Client: The target is SsrA-binding protein: MAPKGSQRVVNKIVAENRKARFNYEIIDTYEAGLVLTGTEVKSLREGKANIAESYASDEGDEIWLINSHLPEYLQANRFNHEPRRRRKLLLNKREINRLRAGINRDGMTLVPLKVYFNEKGRAKLELALAKGKKLHDKRETEKERDWNRQKSRLLKGNSQ

The starting antibody Fv, its heavy (HC) and light (LC) chains each numbered sequentially, is: VH: EVQLVESGGGLVQPGGSLRLSCAASGFTVYNHHIHWVRQAPGKGLEWVAYIYPLKNSKSYADSVKGRFTISADTSKNTAYLQMNSLRAEDTAVYYCARDPPKKTGGRLRASLGGFDYWGQGTLVTVSS VL: DIQMTQSPSSLSASVGDRVTITCRASQSVSNWLAWYQQKPGKAPKLLIYSASSLQSGVPSRFSGSRSGTDFTLTISSLQPEDFATYYCQQYSSLPLTFGQGTKVEIK

Modelled complex:
């Protein structure tokens, strides 16, 4: 078996958001990059991250991971990262357009599922395009309509 | 119009409990970050916690983690701060504050800072 | 935690003066910084977000700027109603942290 000699390190999972599958119907998933500092990469390689209380924020052509916890890297001498720093996600233009279409057209939301190292040894986030399982509740639907109106007013109220 | 009204403050002994309420009107709590910020007498501002019900997300300052619980009842459009095992250093005016999305450079930032509306505050005194 | 250090702790100035308050972050916070004004017995009021964006309804004499980890709130022509304590707040990382405050007194 030729592949066995190369040591398979595919999808070395560091952290999972296990509650996501109870709260959301997963429609599609994407592999997103993470903009990390050097100490954050080293911290992830030690295997102690927590994304259970994190969320992904759709901010136009940027997507950000909020409230993810990457512990300090204990071997750093002078400077370390803040464990709950906001972290930018990396997706190509086509992926961003598809996510935004799902959000705007189909009322879907973004959910972080897991942080892992891929086949190339790079840190990645599995990001889901999902629906909340309570979207059928009329009160939740009205609250989503209010949110969409507020977003629309904010975007329209600013001129260039 | 946007309003936040805190209630539930008072005098309590060390080790006691209080539940603060933040009743919101003019916007929906479900779709906003709601924060608690406290200010000890004669001192500066200290962030305590947030809740973002839409994403089922919350976080706490280390000084209160394990003792305080933030929650929301979206049917009452109200956020809560349950404070247990109170200590003298928890004595402060407690504000709730709204943290809305903001447009910056053509992007709609979800925020987590820049609190545009604050309640009047409710005083919590922890004393023997 | 990111420490926010304000200077000066207090200042006195005359109506019409240009007042500058500085806030230094212990590490980079990018443009994730807000400024608040607080008058005695009142809740804080948002002045500036994203380092330099003026909040709606705030007079144009207030402005914010950034140089690296140093942030500046400027009041171009101090008015009697600007007597207050001013706070900066970083929101790059949780926990959110405030500066210790700068008290501005009108002569």
């Amino acid at each position: 078996m030729a592949p066995k000699g190369s040591q398979r390190v595919v999808n070395k999972i560091v952290a999972e958001n296990r509650k996501a599958r109870f709260n959301y119907e997963i429609i599609d998933t994407y592999e997103a990059g993470l903009v990390l500092t050097g100490t954050e990469v080293k911290s992830l390689r030690e295997g102690k991250a927590n994304i259970a209380e994190s969320y992904a924020s759709d901010e136009g052509d940027e997507i950000w991971l909020i409230n993810s916890h990457l512990p300090e890297y204990l071997q750093a001498n002078r400077f370390n990262h803040e464990p709950r720093r906001r972290r930018k996600l990396l997706l190509n233009k086509r992926e961003i357009n598809r996510l935004r279409a799902g959000i705007n057209r189909d009322g879907m939301t973004l959910v972080p599922l897991k942080v892992y190292f891929n086949e190339k040894g790079r840190a990645k986030l599995e990001l889901a395009l999902a629906k909340g399982k309570k979207l059928h509740d009329k009160r939740e639907t009205e609250k989503e309509r209010d949110w969409n109106r507020q977003k629309s007013r904010l975007l329209k109220g600013n001129s260039q | 119009e946007v309003q936040l009204v805190e209630s539930g403050g008072g005098l309590v002994q060390p080790g006691g409990s209080l539940r603060l309420s933040c009743a919101a009107s003019g916007f929906t709590v479900y779709n906003h970050h709601i924060h608690w910020v406290r200010q000890a007498p004669g001192k500066g501002l200290e962030w305590v916690a947030y809740i973002y019900p839409l994403k089922n997300s919350k976080s706490y300052a280390d000084s209160v983690k394990g003792r305080f619980t933030i929650s929301a009842d979206t049917s009452k459009n109200t956020a809560y701060l349950q404070m247990n095992s109170l200590r003298a250093e928890d004595t402060a005016v407690y504000y709730c504050a709204r943290d809305p999305p903001k447009k910056t450079g053509g992007r709609l930032r979800a925020s987590l800072g820049g609190f545009d509306y604050w309640g009047q505050g409710t005083l919590v005194t922890v004393s023997s | 935690d990111i420490q926010m250090t304000q200077s000066p702790s207090s200042l006195s100035a005359s109506v019409g003066d240009r007042v500058t308050i500085t806030c230094r972050a212990s590490q980079s916070v990018s443009n994730w910084l807000a400024w608040y004004q607080q008058k005695p017995g009142k809740a804080p009021k948002l002045l500036i977000y994203s380092a330099s964006s003026l909040q709606s309804g705030v007079p144009s004499r207030f402005s914010g700027s950034r140089s690296g980890t140093d942030f500046t709130l400027t009041i171009s022509s101090l008015q009697p109603e600007d007597f207050a304590t001013y706070y900066c707040q970083q929101y790059s990382s949780l926990p959110l942290t405030f500066g210790q405050g700068t008290k501005v007194e009108i002569k």

Every structure and binding outcome here is computed rather than measured.

What does the first candidate, HC K103S/S111A/L112N, do?

Consultant: The modelled interaction gets much weaker, and no reliable pose emerges. In the starting CDR-H3, K103 grazes the target, the S111 backbone hydrogen-bonds to target R86, and L112 rests against target I66. Polar asparagine may suit that hydrophobic contact poorly, but the three substitutions cannot be separated.

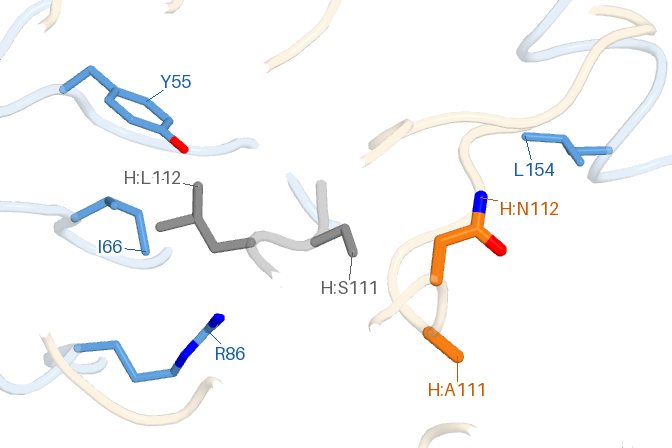
HC S111A/L112N overlaid on the earlier pose near target I66 and R86, with old side chains gray, new ones orange and target residues blue. The close-ups each come from a single predicted structure, whose polar contacts are dashed; the text follows the consensus of the predictions, so the two can differ.

Client: And HC S111E alone?

Consultant: It is expected to reduce affinity sharply. No dependable pose shows what becomes of the backbone bond to target R86. Glutamate may be too large here, or repelled by nearby target E59.

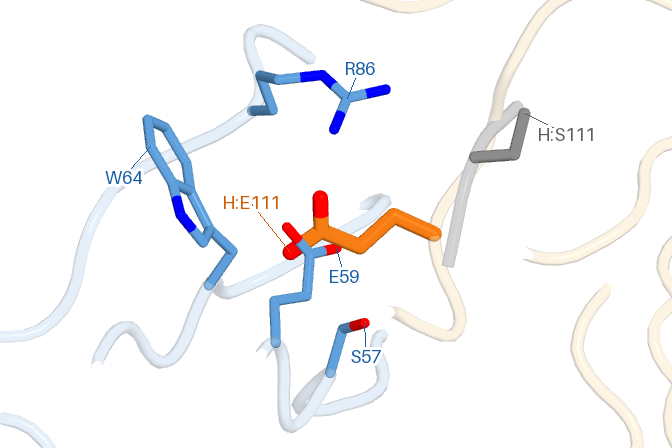
HC S111E on the earlier pose, near target E59, W64 and R86.

Client: What about HC K55L with LC S92G?

Consultant: The modelled interaction becomes far weaker, leaving the placement uncertain. K55 in CDR-H2 lies against target Y55 and hydrogen-bonds to target A56, L110 and T109, bonds that leucine's side chain cannot make. S92 in CDR-L3 pairs backbones with target R86, which flexible glycine might loosen. Either could be responsible.

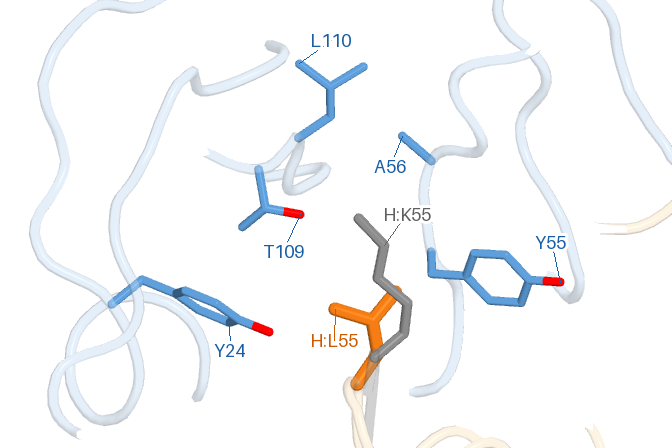
HC K55L on the earlier pose, near target Y55 and T109.

Client: How does HC H32T/L54N with LC S92D fare?

Consultant: Predicted affinity drops steeply, with no trustworthy pose. HC H32 has no steady contact and HC L54 only brushes the target. Aspartate at LC 92 might seem to complement target R85 and R86, so the contacts offer no clear explanation.

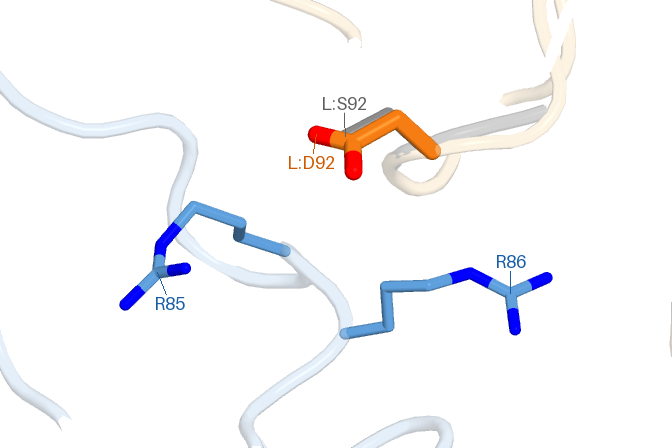
LC S92D on the earlier pose, beside target R85 and R86.

Client: And HC K55A?

Consultant: The modelled interaction gets stronger, and this candidate replaces the start as the reference. Alanine gives up lysine's hydrogen bonds but still touches target Y55. The pose shifts: the backbones of HC A55 and N56 bond to target Y24, and HC L54 settles against target G107 and T109. A small side chain plausibly lets CDR-H2 seat better.

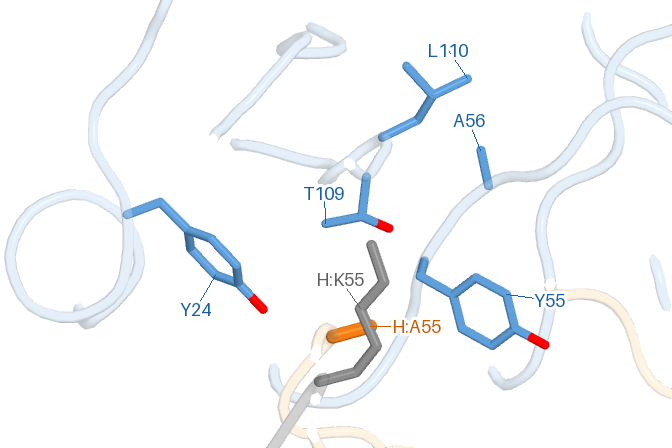
HC K55A with target Y24, Y55 and T109.

Client: What follows from HC R107V with LC S92F?

Consultant: The pair is expected to enhance affinity and becomes the reference. In CDR-H3, valine surrenders a salt bridge to target D58, escapes the like charge of target R100, and lies against target N104 and R105. LC F92 keeps the backbone bond and adds packing against target R85 and R86, whose arginine side chains can suit an aromatic ring. Neither substitution can be credited alone.

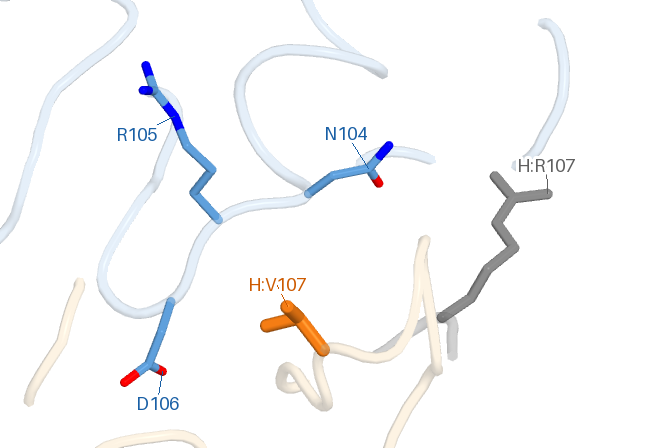
HC R107V near target N104 and R105, with the old binder overlaid on the new pose.

Client: And HC R109L with LC Y91E?

Consultant: That greatly weakens the modelled interaction, and no convincing pose remains. HC R109 touches target I103 and bonds to its backbone, while the LC Y91 backbone bonds to target R86. Losing arginine's hydrogen bond or tyrosine's bulk could matter.

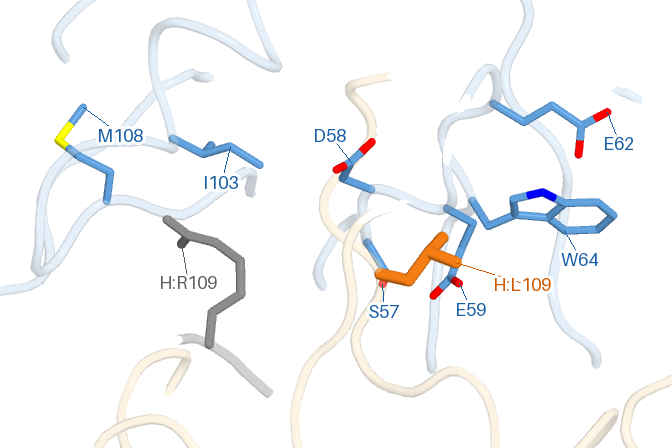
HC R109L on the earlier pose, near target E59 and I103.

Client: What does HC Y30E do?

Consultant: A large loss of affinity is predicted. This CDR-H1 tyrosine leans on target K134. Glutamate could in principle pair with lysine, yet no firm pose forms, suggesting that the ring's packing matters more.

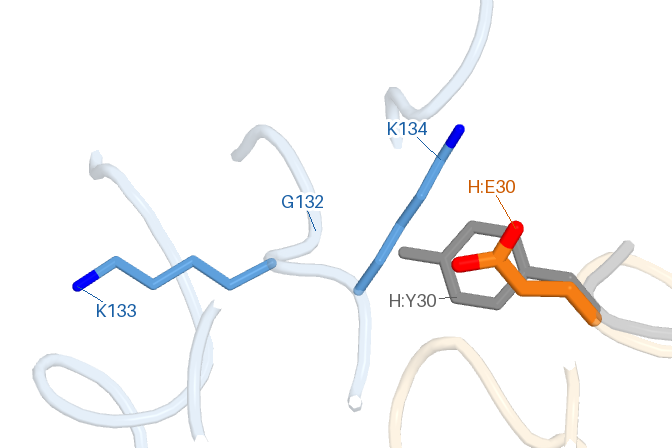
HC Y30E on the earlier pose, beside target K133 and K134.

Client: How about LC Q27K/F92Y?

Consultant: Expected affinity is essentially unchanged, so the reference stands. In CDR-L1, lysine trades a hydrogen bond to target E82 for a salt bridge, and LC Y92 adds a hydrogen bond to target R85. These polar contacts may only repay the cost of displacing water.

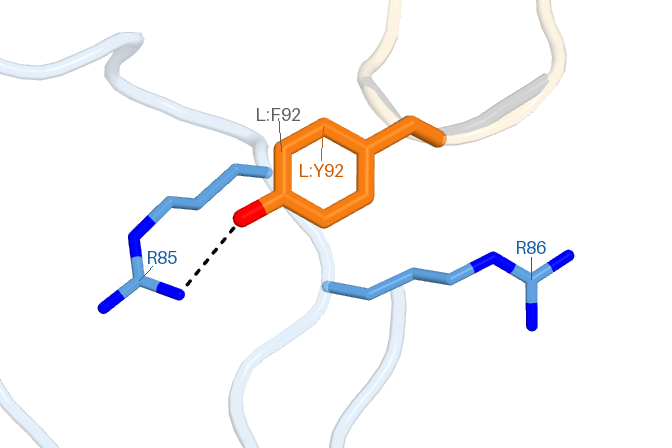
LC F92Y with target R85 and R86.

Client: And HC Y52W/S57R?

Consultant: The modelled interaction is much weaker, with no settled pose. Both original CDR-H2 residues press against target Y55, and HC S57 also bonds to target N67 and the target E53 backbone. Larger side chains probably crowd this patch.

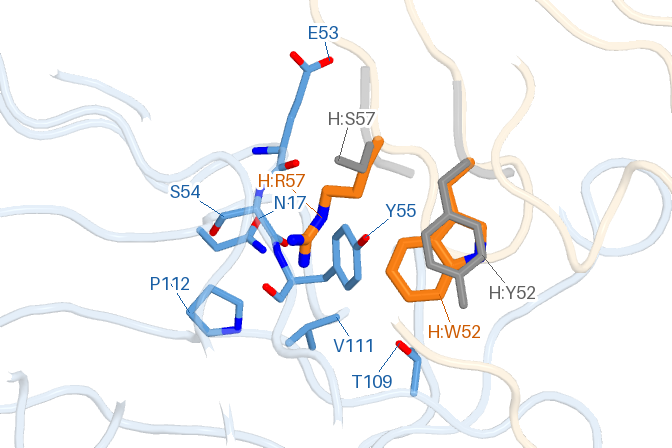
HC Y52W/S57R on the earlier pose, near target E53 and Y55.

Client: What of HC S57V with LC F92W/L94M?

Consultant: It is expected to reduce affinity greatly. Valine retains packing but loses both of serine's hydrogen bonds, the pose shifts, and HC N56 lets go of target N23 and Y24. Both LC positions keep their contacts, with tryptophan adding target W64, so suspicion falls on valine, without proof.

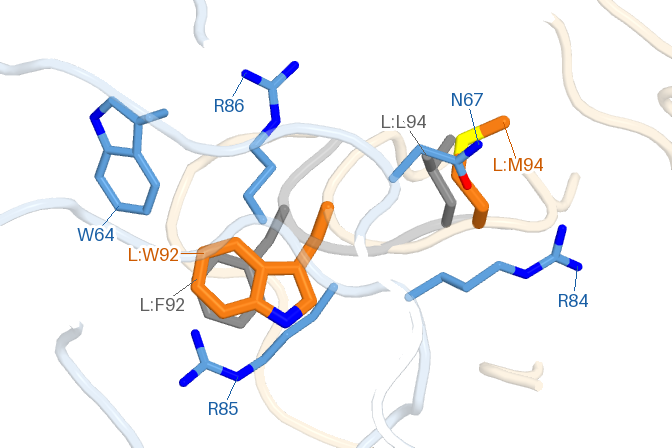
LC F92W/L94M with target W64, R84, R85 and R86.

Client: And HC S57M with LC W32E/S93D?

Consultant: The modelled interaction weakens severely, leaving the pose unresolved. Methionine removes the hydroxyl at HC 57. LC W32 rests on target E59 and R86, so glutamate there might be repelled by E59. Aspartate could also disturb LC S93's hydrogen bond to the target R85 backbone.

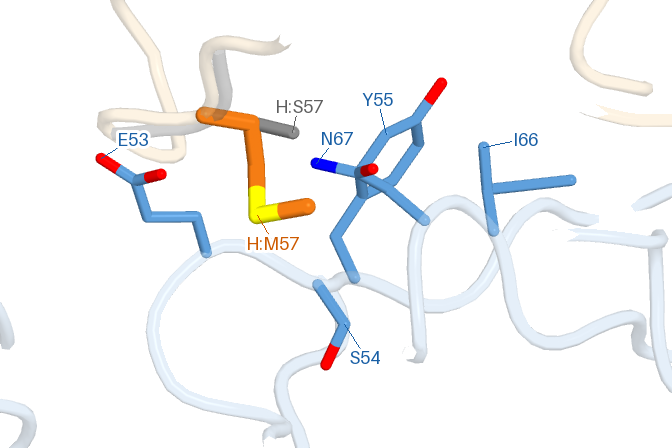
HC S57M on the earlier pose, near target E53, Y55 and N67.

Client: What happens with HC D99S/V107R and LC W32F?

Consultant: The modelled interaction gets stronger, making this the reference. HC 99 has no steady contact before or after. HC R107 exchanges valine's packing for the salt bridge to target D58, although target R100 is close. LC F32 keeps tryptophan's partners and adds target W64. Elsewhere, HC H33 gains packing against target Y55, and HC L112 against target I66. Which substitution helps is unresolved.

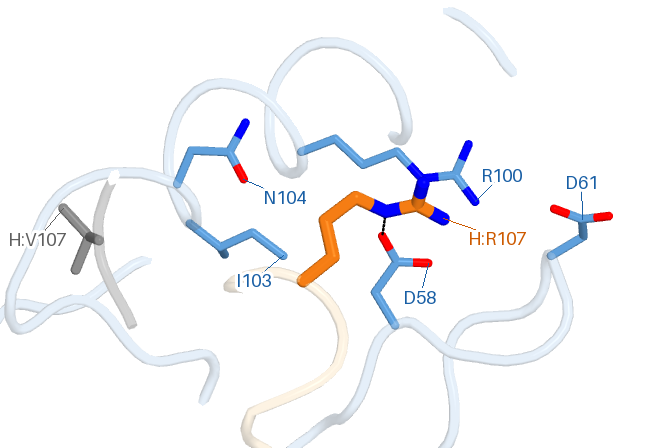
HC V107R near target D58 and R100, with the old binder overlaid on the new pose.

Client: And LC S93W?

Consultant: This is expected to reduce affinity. Tryptophan contacts target E82 and R85 but loses serine's bond to the R85 backbone. LC I2 and Q27 also lose hold of target E82, perhaps displaced by the ring.

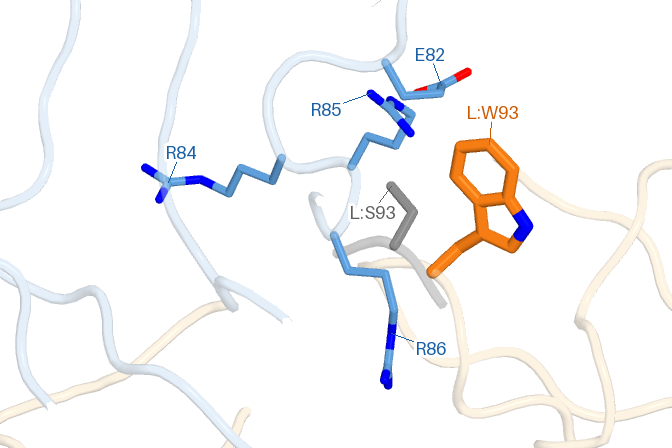
LC S93W with target E82 and R85.

Client: How does HC H33F/R109Y with LC S93H do?

Consultant: The modelled interaction ends up far weaker. In CDR-H1, phenylalanine still touches target Y55 but lacks histidine's hydrogen bond. HC 109 makes only glancing contact either way, and LC H93 loses the bond to target R85. The missing bonds plausibly contribute.

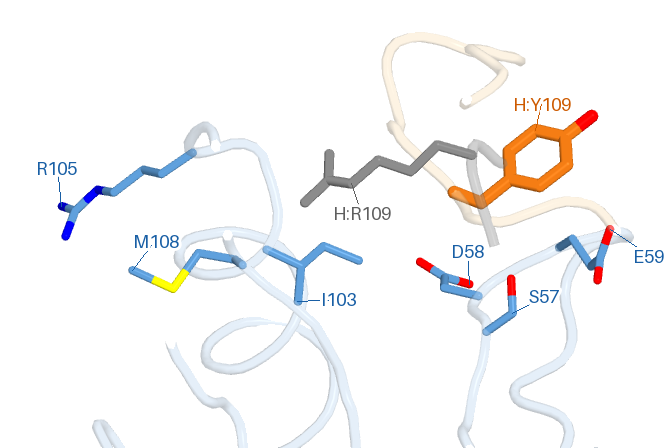
HC R109Y with target S57, D58, E59 and I103.

Client: Which design is best overall?

Consultant: The one carrying HC K55A/D99S and LC W32F/S92F, with HC 107 back to arginine. Its modelled interaction is far stronger than the start's: VH: EVQLVESGGGLVQPGGSLRLSCAASGFTVYNHHIHWVRQAPGKGLEWVAYIYPLANSKSYADSVKGRFTISADTSKNTAYLQMNSLRAEDTAVYYCARSPPKKTGGRLRASLGGFDYWGQGTLVTVSS VL: DIQMTQSPSSLSASVGDRVTITCRASQSVSNFLAWYQQKPGKAPKLLIYSASSLQSGVPSRFSGSRSGTDFTLTISSLQPEDFATYYCQQYFSLPLTFGQGTKVEIK

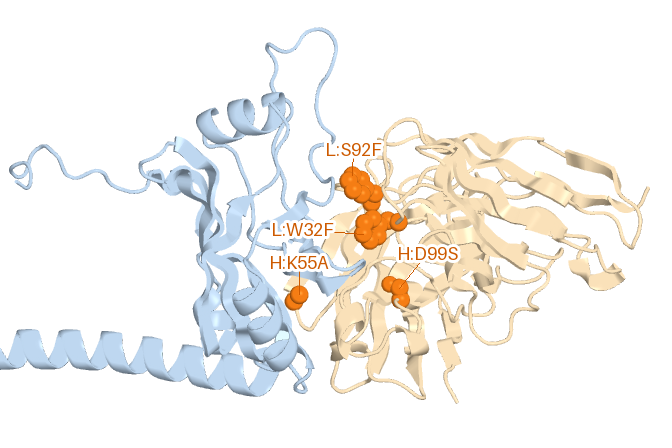
The final complex, with the target pale blue, the binder pale orange and side chains that differ from the start as orange spheres.

Client: What does this target want from a binder?

Consultant: The predictions favor two main patches. Around target Y24, Y55 and N67, they favor a small residue at HC 55, the only gain isolated by a single substitution, alongside hydrogen-bonding HC H33, Y50 and S57 and aromatic HC Y52. Along target E82 to R86, they favor backbone bonds from LC 91, 92 and 94, aromatic rings at LC 32 and 92, and a small hydroxyl side chain at LC 93. In CDR-H3, the best design keeps hydrophobic L112 against target I66 and positive R107 beside target D58.

They disfavor glutamate at HC 30 or 111 and bulk at LC 93. Candidates that replace HC S57 or add acidic LC residues near the target's arginines also fare poorly, though always with other substitutions present.